Designing a small binder for a DUF1801 domain protein

How can a helical binder cover a surface that is both greasy and positively charged? This site, on a DUF1801 domain-containing protein from Bacteroidota, mixes aromatic and aliphatic side chains with lysines and arginines, so a partner must bury carbon without leaving polar groups unpaired. All structures and outcomes here are computed, with a model's rating of the interface standing in for measurement.

The target sequence is MKEGNFYFRQVEPIQSCMLAMRDLILGFSETIEETVKYGSPCFLYLGKPLVYLWIDKKTKAPYFLFVEGRYINHPRLEQGDRKRMKIYAVTPETDINKDEVEEILGLAMEVQLSLNKKKKK

The 92-residue starting binder is SAEELLREVKELIRAIVESDGPDVNVIELLSELEDLVREYVRLAREGRSRERRERRRRVARRIIEILERLERLPNLDNPRDLIRRIIRILRQ

The two are predicted to dock like this:
Amino acid sequence: MKEGNFYFRQVEPIQSCMLAMRDLILGFSETIEETVKYGSPCFLYLGKPLVYLWIDKKTKAPYFLFVEGRYINHPRLEQGDRKRMKIYAVTPETDINKDEVEEILGLAMEVQLSLNKKKKK
Amino acid sequence: SAEELLREVKELIRAIVESDGPDVNVIELLSELEDLVREYVRLAREGRSRERRERRRRVARRIIEILERLERLPNLDNPRDLIRRIIRILRQ
């Protein structure tokens, strides 16, 4: 499948780094499902996008893109000019800080659960 | 029509993804665009109260704002005609 090949199209060290990012997300909770949206890996929680993985076109640095970042306050998340989403940037030559990313994933899932309960009301 | 809007927006998103590959700002715009189009179609299908017409017009204006931002992005040449067609549908 063309969308399923996103990771294997990347050059090293980007490919290995992004596969580790993927494994970290999927390993965090069995309730997270991987798909492809807008040409990029997309991870769903409660049927809605939780986080995307992408690569900055200029720097070639991989990042996590947290969809509801606006409700997550964490020193490693960058909002920039965005109104909703926030970025956690990764340095491909360095090990990913698993504890830090899992902390943010937990916060993101809590936000999404809270927003889902408001819709069901 | 709502069906025409859905077809054209799906085609626009495919063209953007296939032509340039999205950066982070494009992903956010496309995500917001899809949310707003779903809301517009829902309002169009649920009835014709004055309140719903007014909400639908507000949603349409926000969709047009996003489409105009997409049109201004560098290296986004191919879908300009499609963007303008969608704006025309929303202004009917």

Substitutions are always in the binder, and each round is built on and compared with the best design so far.

1. What do N25G and E34I, both in helix 2, do to the starting design? They are predicted to impair binding severely and are dropped. Binder N25 only grazes the target, but E34 forms a salt bridge with target K37 and both hydrogen-bonds to and packs against target Y38. Isoleucine cannot make those polar bonds, and glycine may loosen the helix. The variant has no reliable pose, so these explanations are inferences.

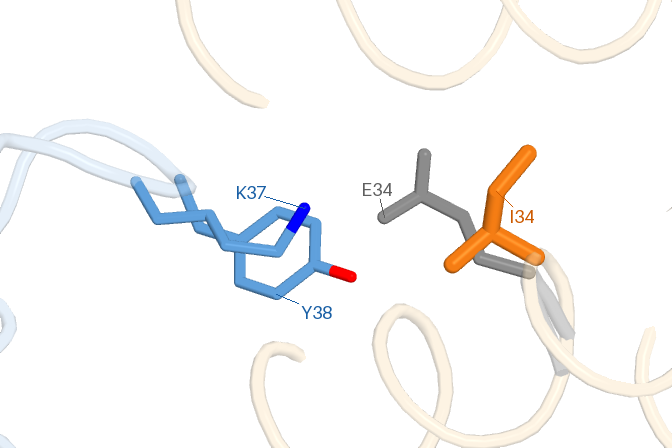
E34I near target K37 and Y38, with the variant laid onto the earlier pose, the old side chain gray, the new one orange and target residues blue. The close-ups each come from a single predicted structure, whose polar contacts are dashed; the text follows the consensus of the predictions, so the two can differ.

2. How does the binder fare with P22L, in the loop before helix 2, and E32N, within that helix? The pair is expected to help and is carried forward. Leucine keeps proline's packing against target W54, while its backbone hydrogen bond shifts from W54 to target K57. Asparagine bonds to target R84, where glutamate had no steady partner. Either could explain the gain, which comes despite two lost contacts elsewhere.

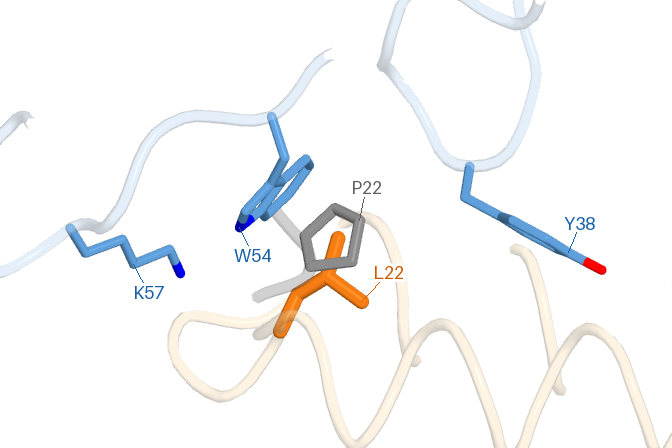
P22L beside target Y38, W54 and K57.

3. What follows from D20N and D23A in that loop, with E28A in helix 2? A large predicted loss follows, with no dependable pose, and the set is discarded. Binder D20 had a backbone bond to target K57, and D23 barely reached the target. E28 lay against the target's R82–M85 loop and bonded to the backbone of K83, R84 and M85, which alanine's side chain cannot do. Removing three acids may also weaken attraction to this basic site.

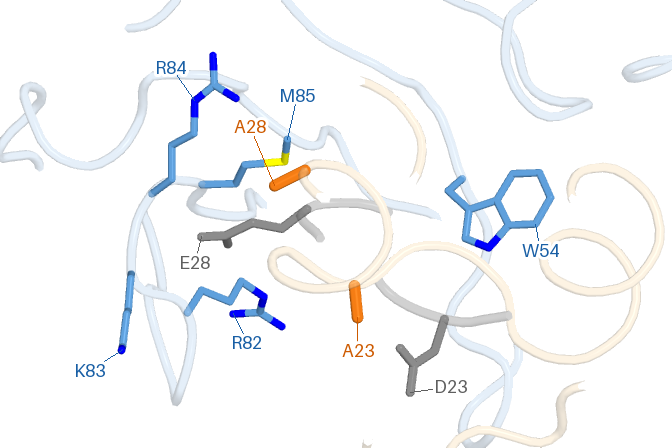
E28A and D23A with target W54 and R82 through M85.

4. Do L30V and E34M suit helix 2? They are inferior by the score and are not kept. Valine still packs on target Y38 but loses leucine's backbone bond to it. Methionine merely brushes that ring and gives up the salt bridge to target K37. As in round 1, losing the glutamate is a plausible cause, though it is not tested alone.

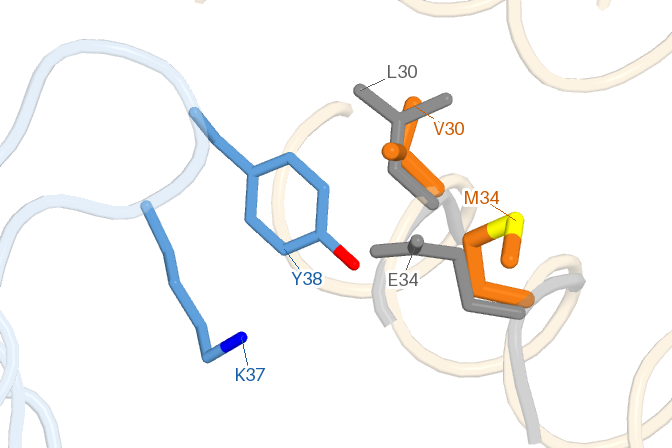
E34M and L30V near target K37 and Y38.

5. What about E28D and L30E in the same helix? They are expected to hurt badly and are set aside. No trustworthy pose emerges. Aspartate keeps the charge but may be too short to reach the target's K83–M85 backbone, while glutamate puts a charge where leucine covered target Y38.

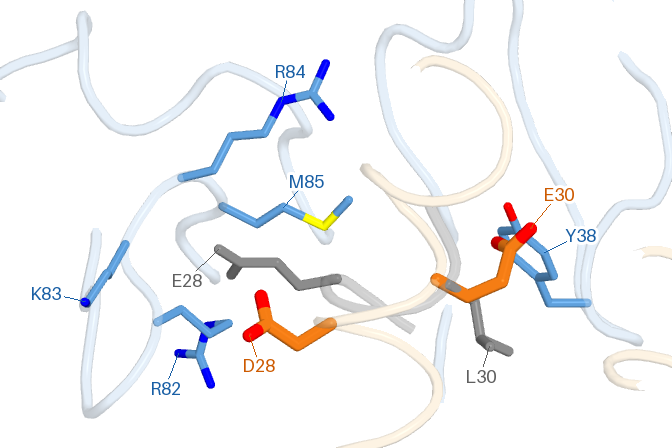
E28D and L30E, with the variant laid onto the earlier pose, near target Y38 and R82 through M85.

6. What happens with I13V in helix 1 and S31Y in helix 2? They are predicted to be harmless, but bring no gain and are not adopted. Valine packs on target Y38 as isoleucine did. Tyrosine keeps serine's backbone bond to that residue and adds packing against target P49, V67, R84 and M85. There is evidently room for a ring, but more contact need not mean a better design.

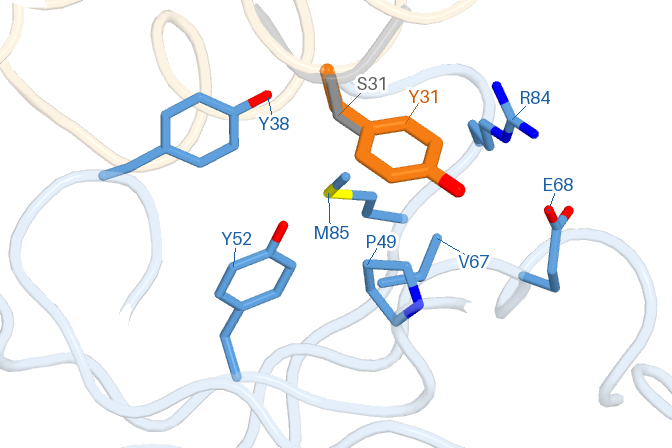
S31Y among target Y38, P49, Y52, V67, R84 and M85.

7. How do N25V, S31D and D35Y, all in helix 2, compare? They are far inferior by the score and are rejected. Valine loses asparagine's hydrogen bond to target R82, and tyrosine loses aspartate's salt bridge to target R84. The new D31 pairs with R84 instead, bonds to target Y52 and packs on target M85. Those gains apparently fail to compensate, or a charge so near nonpolar residues carries its own cost.

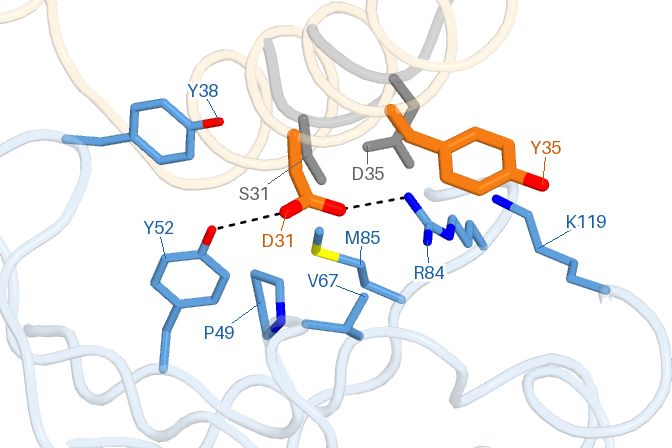
S31D and D35Y with target residues including Y52, R84, M85 and K119.

8. What is the effect of S31T and R38E in helix 2? The pair is predicted to improve binding and joins the best design so far. Threonine trades serine's backbone bond to target Y38 for a hydrogen bond to target Y52 and packing on target M85. At binder position 38, arginine had no steady partner, whereas glutamate forms salt bridges with target K48 and K119. Both changes look complementary, and the credit cannot be divided.

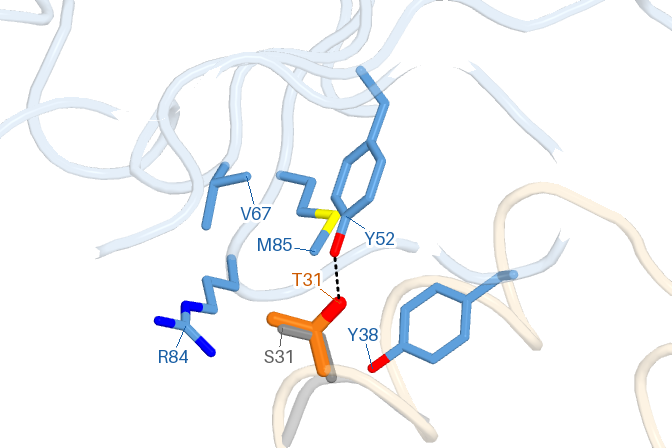
S31T amid target Y38, Y52, V67, R84 and M85.

9. Do I87V in helix 4 and Q92N at the binder's C-terminus matter? They leave the score about level and are not retained. Neither position has a steady target contact before or after. Binder L22 stops packing on target Y38, at no evident cost.

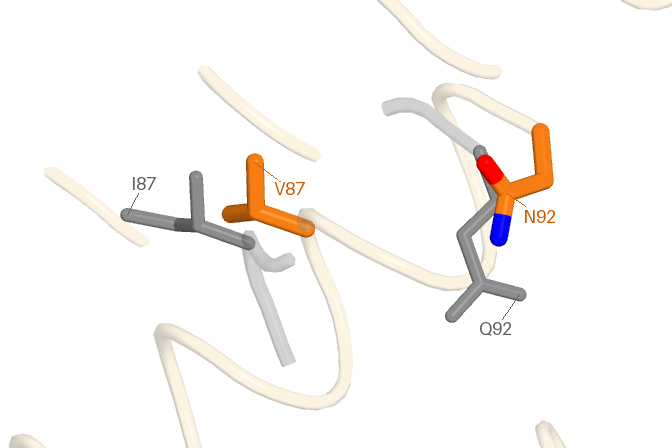
I87V and Q92N, with no target residue close enough to draw.

10. What comes of I27A and E28Y in helix 2? They are predicted to be very harmful and go no further. No reliable pose is found. Binder I27 packed against target Y52, W54 and L65, a hydrophobic patch that alanine would probably leave underfilled. Tyrosine also removes the carboxylate that bonded to the target's K83–M85 backbone.

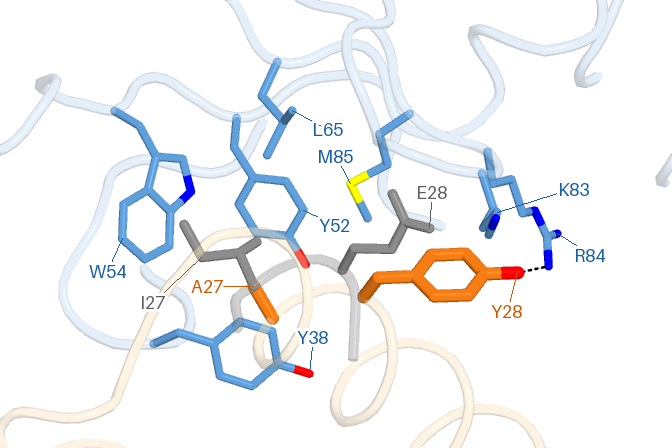
E28Y and I27A with target residues including Y52, W54, L65 and K83 through M85.

11. And if E28Y is paired with the loop substitution D20V? This is a large predicted loss, again without a credible pose, and is dropped. Both acids had bonded to the target, E28 to the K83–M85 backbone and D20 to K57. Since D20 used its own backbone, any harm from valine may reflect altered loop shape or lost charge.

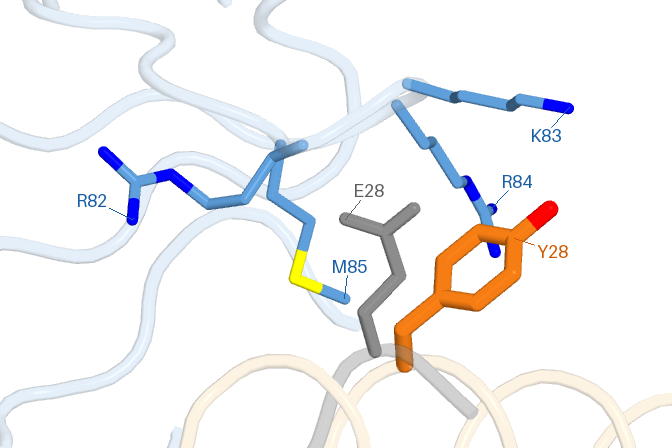
E28Y beside target R82, K83, R84 and M85.

12. How do D20H and L22I in the loop work with N32Y in helix 2? They are expected to hurt greatly and are discarded. Histidine loses the backbone bond to target K57. Isoleucine, branched nearer the backbone than leucine, only skims target W54 and Y38, and tyrosine gives up asparagine's bond to target R84. Several attachments weaken together, so none can be singled out.

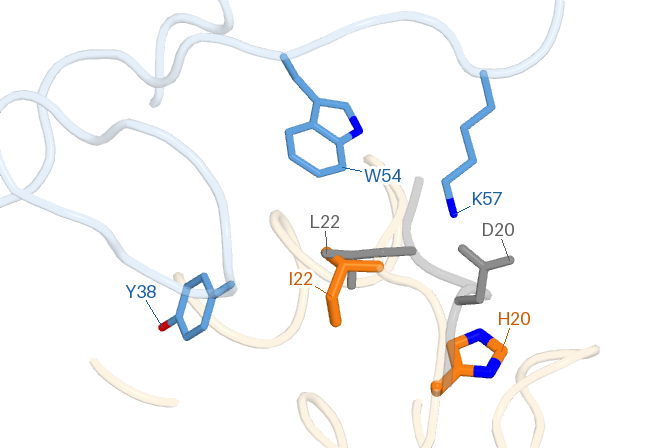
L22I and D20H near target Y38, W54 and K57.

13. What does E28Y do alongside E11R and E18R in helix 1? The set is predicted to be neutral and is not carried forward. The arginines, like the glutamates before them, make no steady target contact. Tyrosine loses the bonds to the target backbone but packs against target L65, R82 and M85, perhaps compensating. Binder E28 is therefore replaceable in some settings, suggesting that the accompanying substitutions matter in rounds 10 and 11.

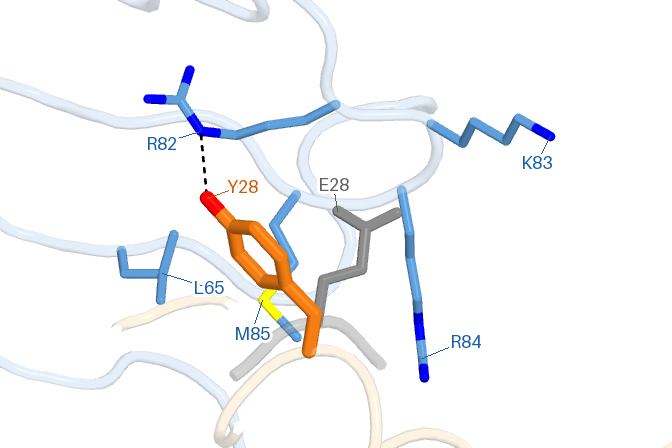
E28Y with target L65 and R82 through M85.

14. What if helix 2 takes E28Q and N32E? The pair is predicted to impair binding sharply and is rejected. Glutamine still bonds to the backbone of target R84 and M85 but loses K83, while E32 forms a salt bridge with R84. Binder I27 also loses its packing on target L65. These modest shifts do not readily explain so large a drop.

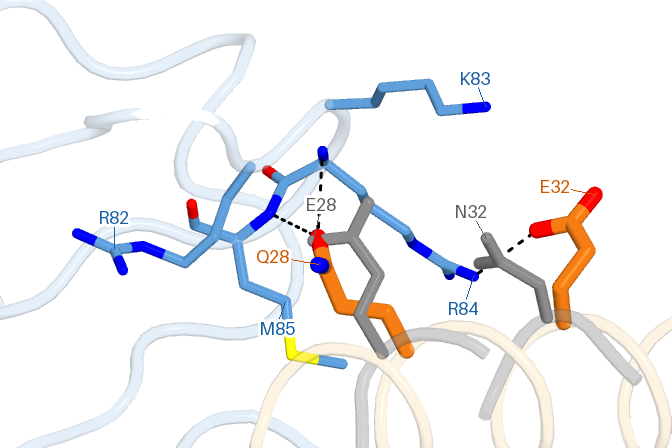
E28Q and N32E beside target R82 through M85.

15. How do V24K, L30F and E38Y in helix 2 fare? They amount to a predicted loss and are not kept. Lysine abandons valine's packing on target Y63, L65 and I87, a poor environment for a charge. Phenylalanine preserves leucine's contacts with target Y38, but the binder's new tyrosine forfeits the salt bridges to target K48 and K119. Positions 24 and 38 are thus the likelier causes.

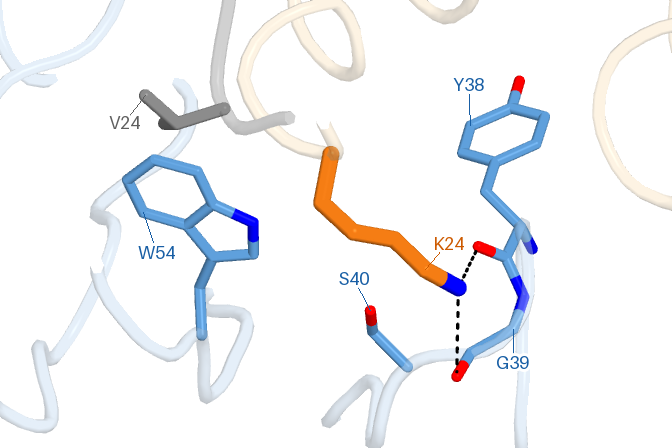
V24K, with the old binder laid onto the new pose, near target Y38, G39, S40 and W54.

16. What results from V24A in helix 2, R72K in helix 3 and R80K in helix 4? The set is predicted to be helpful and is kept. Alanine retains packing on target Y63, L65 and I87, adds target R82, and makes a backbone bond to Y63. Binder N25 gains bonds to target D81 and R82, and L22 gains a backbone bond to target W54. The smaller side chain may let the helix settle closer. Positions 72 and 80 have no steady target contact either way, but an indirect contribution is possible.

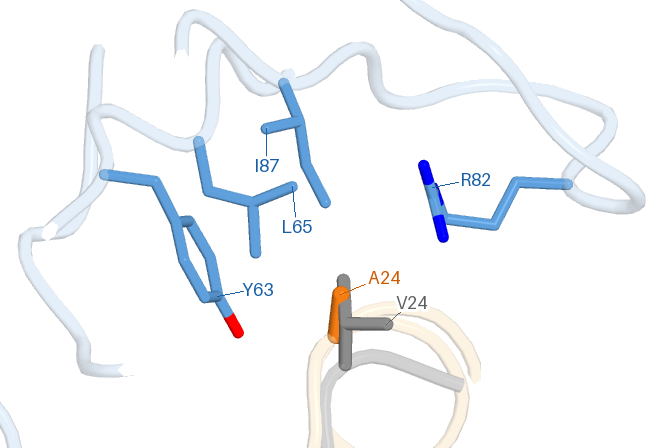
V24A among target Y63, L65, R82 and I87.

The best design overall comes from round 16 and carries P22L, V24A, S31T, E32N, R38E, R72K and R80K. It is far superior to the start by the score, and its interface is modelled with confidence.

Its sequence is SAEELLREVKELIRAIVESDGLDANVIELLTNLEDLVEEYVRLAREGRSRERRERRRRVARRIIEILERLEKLPNLDNPKDLIRRIIRILRQ

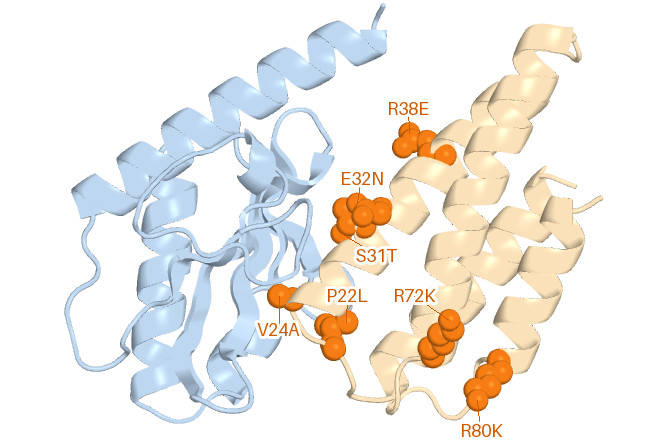
The final complex, with the target pale blue, the binder pale orange and side chains that differ from the start as orange spheres.

What does this target want? The predictions favor an interface carried by helix 2 and the preceding loop, with a nonpolar center. Binder I13, V17, L22 and L30 cover target Y38, L22 also meets target W54, and I27 rests on target Y52 and L65. Position 24 does best with a small nonpolar side chain, and threonine at 31 combines a hydrogen bond with packing.

Around that center, the predictions favor acids at binder positions 34, 35 and 38, facing target K37, R84 and K48, and asparagines at 25 and 32 for hydrogen bonds. Aspartate remains the safest choice at 20, as does glutamate at 28 against the target's K83–M85 backbone, although tyrosine at 28 is tolerated once. They argue against charges at 24, 30 or 31, trimming I27 to alanine, and exchanging the surrounding acids for nonpolar residues. Because every round combines substitutions, these preferences remain inferences about individual positions.